Side-chain swaps in a nanobody against 5-hydroxyisourate hydrolase

The target is 5-hydroxyisourate hydrolase from Pseudomonadota: MVTHGLAGGGTGMISLSTHALDTLSGRPMQGLQVVLERFDGESWWEMSAAATNEDGRIREWPELEVSGLTAGRYRLTFDLQAWCQQHDRPVFFPEATLTFELDSSLPHYHIPLLFAGYGFSTYRGS

The starting binder is a nanobody, numbered sequentially along its chain: QVQLQESGGGLVQAGGSLRLSCAASGTLSNVLMYGWYRQAPGKERELVASIFFNGLIVYADSVKGRFTISRDNAKNTVYLQMNSLKPEDTAVYYCAVLTALEDDDDDFPMYWGQGTQVTVSS

Predicted starting complex, target first:
């Protein structure tokens, strides 16, 4: 049961985006499936799932209200296996999971994935 | 805006060496990756070597052990040392810089140089 992240609305809520780049080709990773989850202190709960668009981005999450997210611990899981198979790439990392903390100090967080096949990188964007 | 200027290309005999340089200028506050890519006639552009902000270095299998990427952050310059060159390395070599990703609808924030020709004769 998801009881967090969506209780309130309005000012001070947090938004989240991601951007996936295939650095081997220098092109965006279109159609990459990403799941957003929140930790409630014991278990992880799925908040939403979406695919990256033509530019490799997710800006809006289905089933999340416009009020956005609340402070807490979240993770993004990128389905690299599906994407790599579709693009005839080896699958060494079948997924990448990035865990991070959101707080009210910023109204927006950007957590990208820089994919390099046998490696990947991330950072907190602005 | 970021401007990139490659240099160091040219004609070289097989087995020889070249050192490519790429000087980056402009707003470079959040460089995530420097990369060297190459494109031979009739082929798609491919990664040759890249170096990321966190120290990760990636080489194409075809150049491992022969090419070395390095950077000088004080000069905003990335280098590609190319040793044991083969005719198959003949291509236009492009420098690329990936800046910090921003969540907007602008073009992808990867900047490209104009390219420098490398020709390896047998």

Every structure and outcome here comes from a computed prediction of the interface, not from measurement.

How would L32R with L98W change the interaction with the target? It is predicted to weaken it, so the starting design remains the template for further swaps. In CDR1, L32 rests on target L114 and Y123, while arginine keeps only Y123. In CDR3, W98 touches target L21 and L114 as leucine did, but binder L101 loses target H19, P112 and Y123. Extra bulk or charge may disturb this largely nonpolar patch.

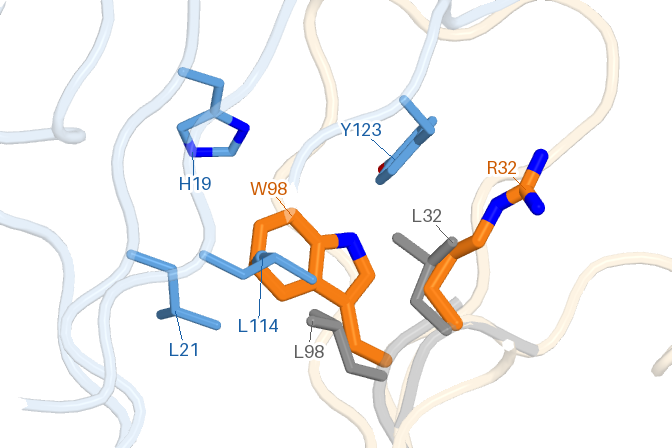
L98W and L32R near target H19, L21, L114 and Y123, with old side chains gray, new ones orange and target residues blue. Here and below, any dashes link polar atoms that lie close in one sampled model; the text goes by what most predictions agree on, which may be fewer bonds.

Does N30R with F108M sacrifice binding strength? No, predicted strength improves, and this variant becomes the template. Binder F108 lies against target L21 and P28, whereas M108, in a shifted pose, reaches H19, L21, P112, L114 and Y123. Binder D106 gains hydrogen bonds to target S17 and H108, while binder L101 loses its contacts. Flexible methionine may fit this surface better than a rigid ring, though R30, which newly brushes target Y123 and R124 from CDR1, could contribute.

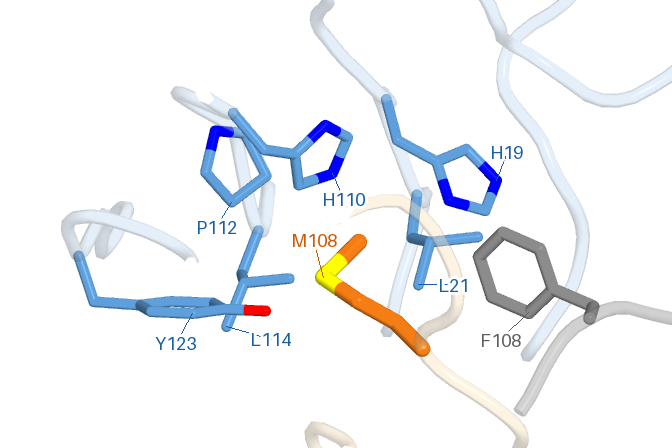
F108M among target H19, L21, P112, L114 and Y123, with the old binder laid onto the new pose.

Would the binder bind better or worse after F53I and D105A? Worse, by the prediction, so neither is kept. In CDR2, F53 grazes target S121, T122 and Y123, and isoleucine makes no lasting contact. In CDR3, D105 touches target G125 and S126 and hydrogen-bonds to the S126 backbone. Alanine still touches S126, but its methyl group cannot make that bond, a plausible part of the cost.

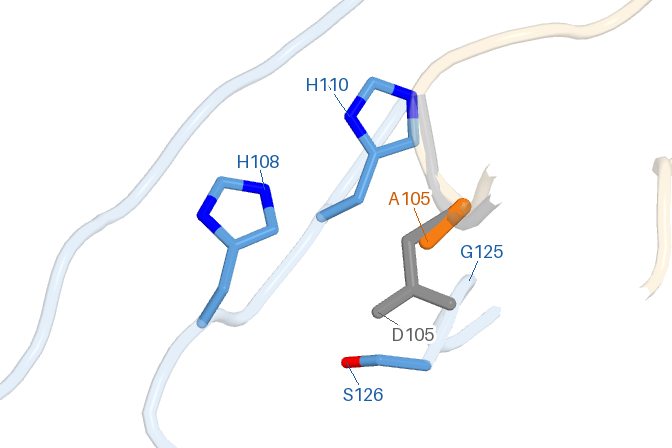
D105A beside target H108, H110, G125 and S126.

Does I57L leave binding unchanged? Yes, modelled binding is about the same, and the template keeps I57. Neither side chain at this CDR2 position holds a contact with the target, so exchanging these similar nonpolar residues probably matters little.

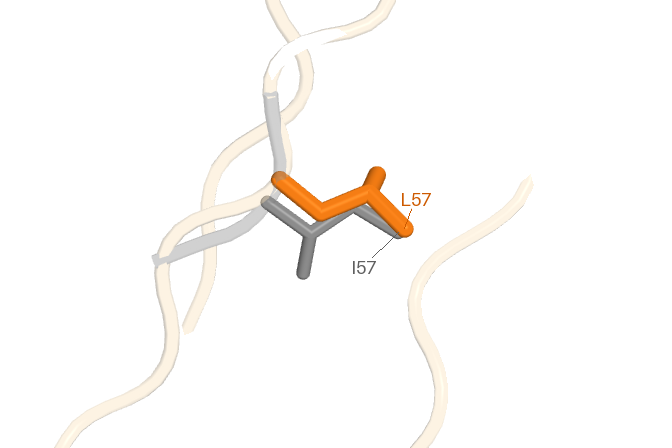
I57L, with no target residue close enough to draw.

What is the expected affinity change for the N54D variant? An increase, and the swap joins the template. This CDR2 residue hydrogen-bonds to target S121 both before and after. Aspartate has nearly the shape of asparagine, and its charged carboxylate may accept a stronger bond from the serine, although the contacts alone do not explain the gain.

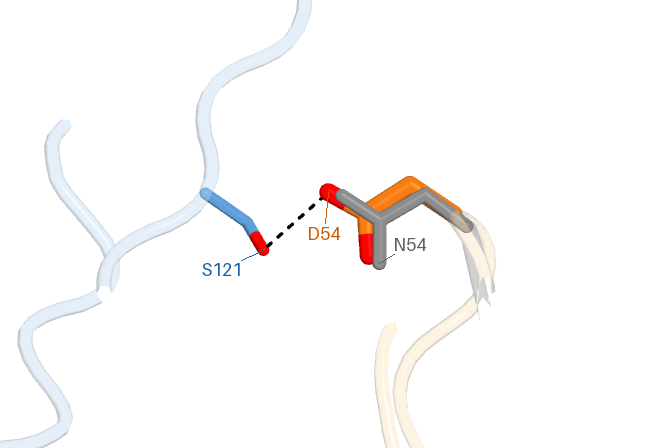
N54D next to target S121.

How would V58W with D105S change the interaction with the target? It would weaken it greatly, according to the prediction, and the template stands. Binder V58 skims target L24 and A116, but the much larger tryptophan finds no stable contact. Binder D105 rests against target S126, which serine gives up. The shorter, neutral side chain may hold the target's C-terminal end less well, but these modest contact changes hardly account for so large a drop.

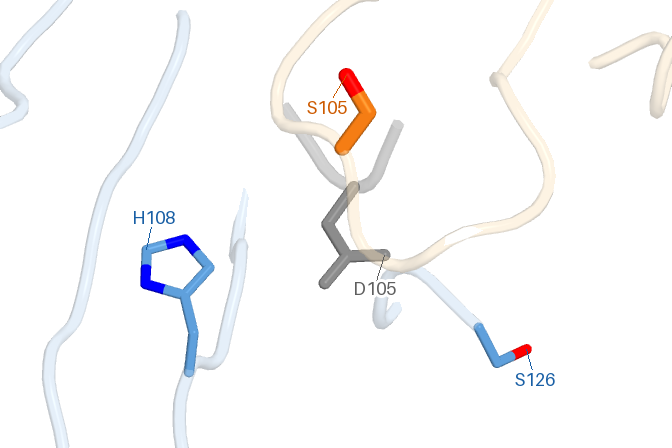
D105S near target H108 and S126.

Does L56M with A100V sacrifice binding strength? No, computed strength improves, and both swaps are carried forward. In CDR2, M56 lies on target G119 and F120 as leucine did. In CDR3, V100 keeps alanine's contact with target Y123. Methionine may mould itself better to the target loop, and valine may cover more of the tyrosine ring, but their contributions cannot be separated. The gain comes even though binder L32 loses touch with target L114.

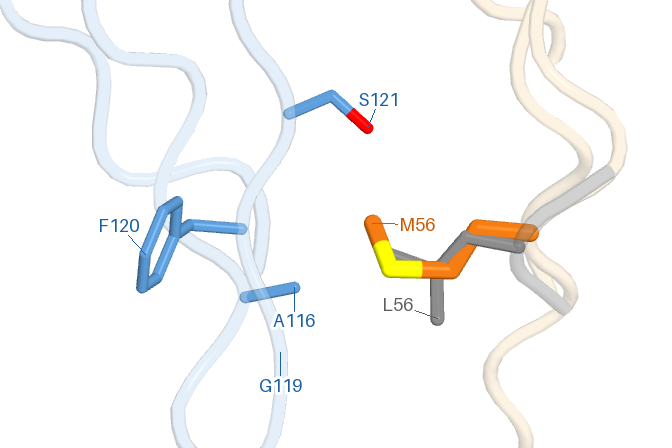
L56M beside target A116, G119, F120 and S121.

Would the binder bind better or worse after F52Y and M108A? It is expected to bind worse, and both are dropped. In CDR2, Y52 retains phenylalanine's contacts with target T23 and L114 and adds a hydrogen bond to T23. Binder M108, however, covers target H19, P112, L114 and Y123, while alanine only brushes R57 and Y123. The lost packing probably outweighs any benefit of the new bond, and the effect of tyrosine alone is unknown.

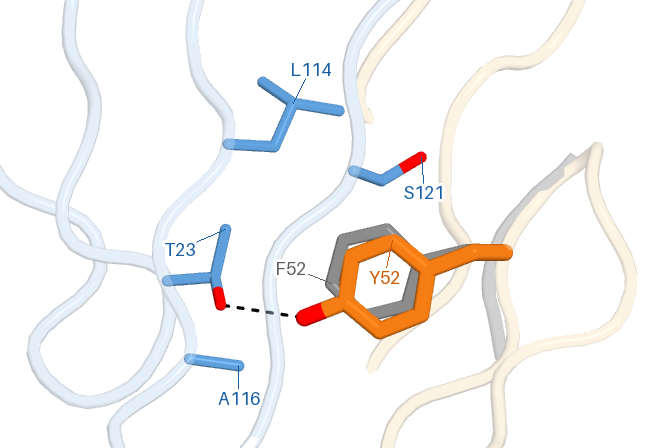
F52Y near target T23, L114, A116 and S121.

Does F53L with D106G leave binding unchanged? No, predicted binding goes down sharply, so the template stays. Binder F53 leans on target Y123, a contact leucine lacks. Binder D106 hydrogen-bonds to target S17 and H108, sits against H108 and H110, and bonds to H110 through its backbone. Glycine replaces all this with a backbone hydrogen bond to target R57. Removing the carboxylate may cost polar contacts and also loosen CDR3, with the missing ring at 53 perhaps adding to the loss.

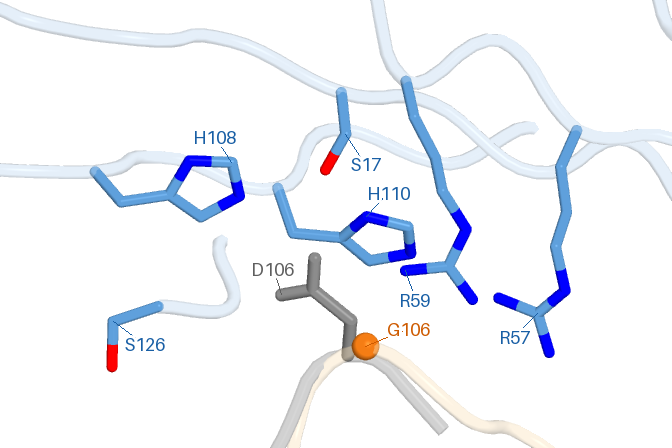
D106G among target S17, R57, R59, H108, H110 and S126.

What is the expected affinity change for the variant with L101I and P109E? An increase, making it the new template. Neither CDR3 position has a persistent target contact before or after, so the effect is probably indirect, through the shape or charge of the loop. Binder D105 now meets target H110. Binder D106 trades its hydrogen bonds to target S17 and H108 for a backbone bond to Y123 and contact with G125, while binder F53 comes away from target Y123.

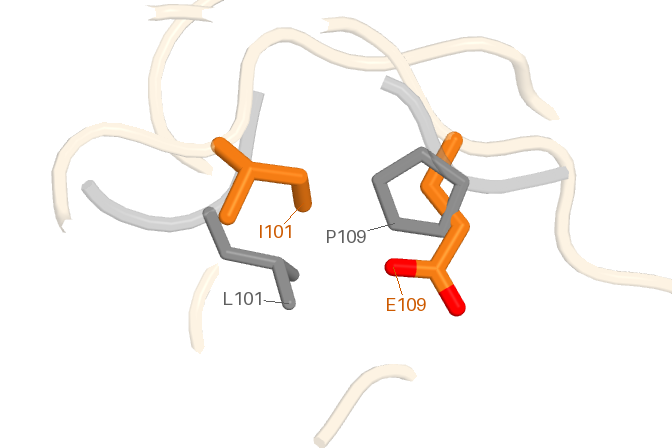
L101I and P109E, with no target residue near enough to show.

How would D106N with M108R change the interaction with the target? It would weaken the modelled interaction severely, and the variant is set aside. Binder N106 loses aspartate's hold on target Y123 and G125 and merely grazes R57 and R59. Binder R108 hydrogen-bonds to target H19 but gives up methionine's contacts with L114 and Y123. Binder V100, D105 and D107 lose contacts too. Both swaps make CDR3 less negative, which may be unfavorable beside the target's arginines.

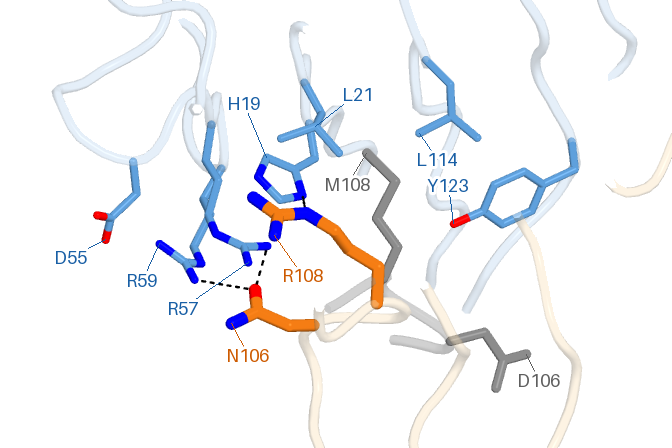
M108R and D106N near target H19, R57, R59, L114 and Y123.

Does D54N with D105P sacrifice binding strength? Yes, predicted strength falls, and the template keeps both aspartates. Binder N54 still hydrogen-bonds to target S121, but it reverses a swap that helped on its own. Binder D105 touches target H110 and shares a backbone hydrogen bond with S126, whereas proline only skims H110 and G125. Proline has no backbone NH and restricts the loop, which may explain the lost bond. Each swap could bear some of the cost.

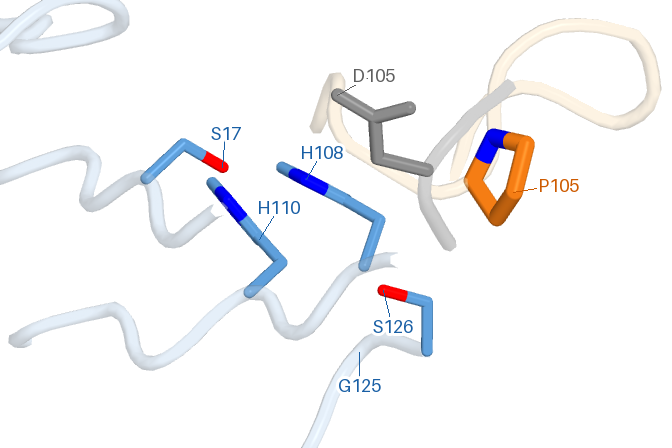
D105P beside target H108, H110, G125 and S126.

Would the binder bind better or worse after L32P and D107N? Far worse in the prediction, so neither is adopted. Binder L32, on target L114 and Y123 in this template, keeps only Y123 as proline. Binder D107 hydrogen-bonds to target H19 and H110 and forms a salt bridge with R57, while asparagine is left with a faint touch on R57. Since the two side chains are similar in size, charge probably matters here, though proline may also distort CDR1.

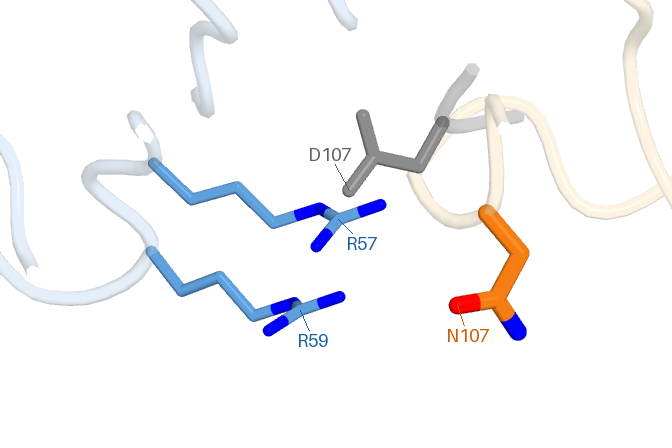
D107N near target R57 and R59, with the old binder laid onto the new pose.

Does M56G leave binding unchanged? No, computed binding goes down, and M56 stays. Glycine has no side chain to replace methionine's contact with target G119 and F120. Nearby, binder F52 loses target L114, and binder D54 loses its hydrogen bond to target S121. This suggests that methionine both covers the target loop and steadies its CDR2 neighbors.

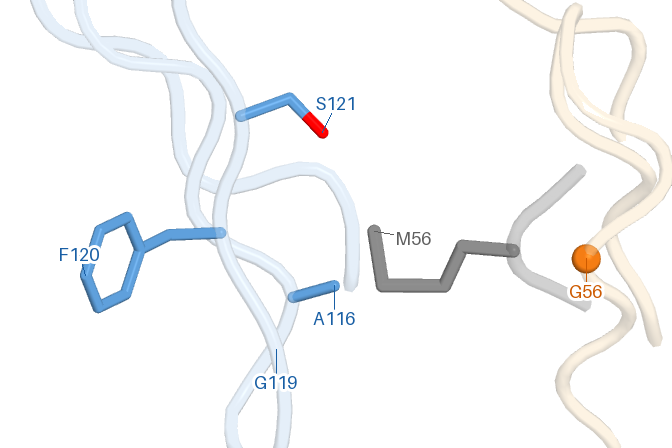
M56G beside target A116, G119, F120 and S121.

What is the expected affinity change for the V58I variant? None to speak of, and the template retains valine. Binder V58 only just reaches target L24 and A116, while the slightly longer isoleucine settles against A116. That added contact seems too small to matter.

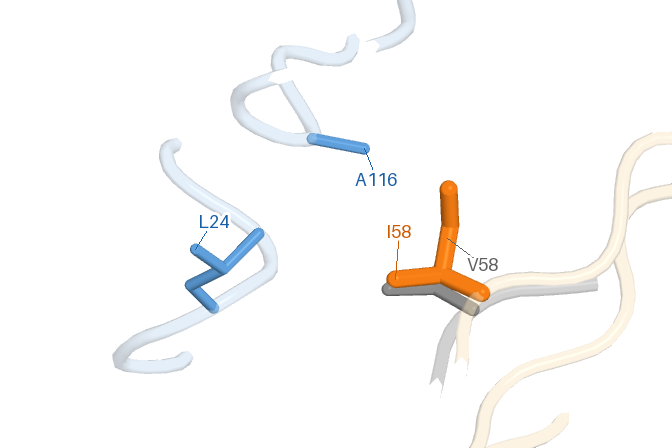
V58I near target L24 and A116.

How would M56D with M108T change the interaction with the target? It is predicted to weaken it greatly, so both methionines remain. Binder D56 loses target G119 and F120, a nonpolar surface that probably suits a short, charged side chain poorly. Binder T108 hydrogen-bonds to target H19, R57 and H110, but lacks methionine's contact with L114 and backbone bond to Y123. Binder D54 also loses its bond to target S121. The new polar contacts, including a salt bridge from binder E109 to target R57, apparently cannot compensate.

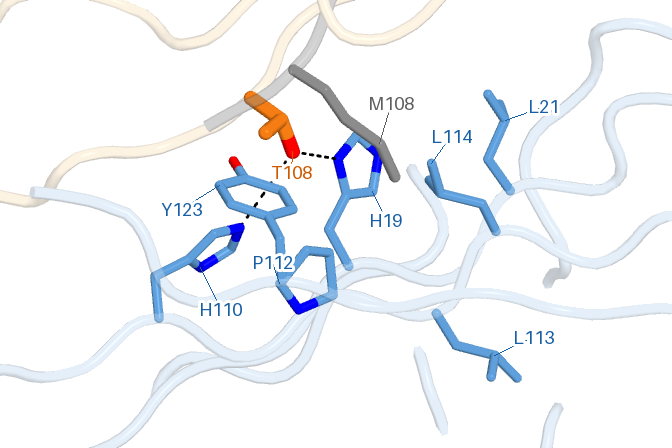
M108T among target H19, H110, L114 and Y123.

The best design overall carries N30R, N54D, L56M, A100V, L101I, F108M and P109E. It is predicted to bind far better than the start, with a confidently modelled interface.

Its sequence is: QVQLQESGGGLVQAGGSLRLSCAASGTLSRVLMYGWYRQAPGKERELVASIFFDGMIVYADSVKGRFTISRDNAKNTVYLQMNSLKPEDTAVYYCAVLTVIEDDDDDMEMYWGQGTQVTVSS

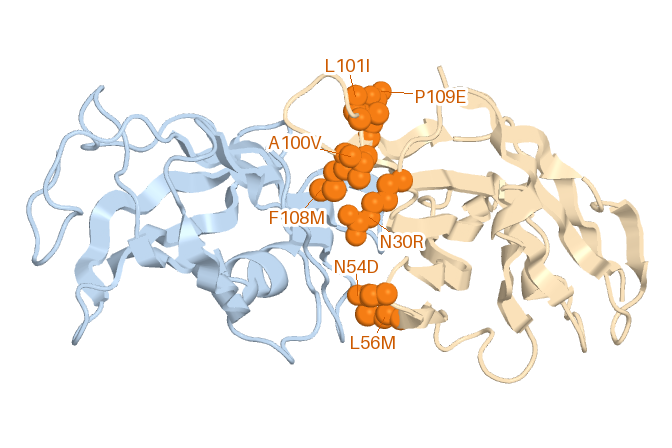
The whole final complex, with the target pale blue, the binder pale orange and side chains that differ from the start as orange spheres.

What does this target want from a binder? The predictions favor nonpolar cover for target L21, L114 and Y123, supplied by binder L32, F52, L98, V100 and M108, and for target G119 and F120, supplied by binder M56. Long, flexible methionine fares best among the residues tried at 56 and 108, though mostly in paired swaps. Binder M33, Y37, L47 and W112 hold the target stretch from T23 to G26, but no variant tests them.

The predictions also favor acidic side chains in particular places. Binder D54 opposite target S121 has the clearest support, since it helps as a lone swap. In CDR3, D107 meets target H19, R57 and H110, while binder D105 and D106 engage the target's C-terminal end. Every variant replacing one of these aspartates fares worse, always alongside another swap.

Conservative swaps at binder 57 and 58 appear neutral, and CDR3 positions that do not touch the target can still matter. The predictions argue against neutralizing the aspartates, putting small or charged residues at 56 or 108, and trading nonpolar packing for extra hydrogen bonds.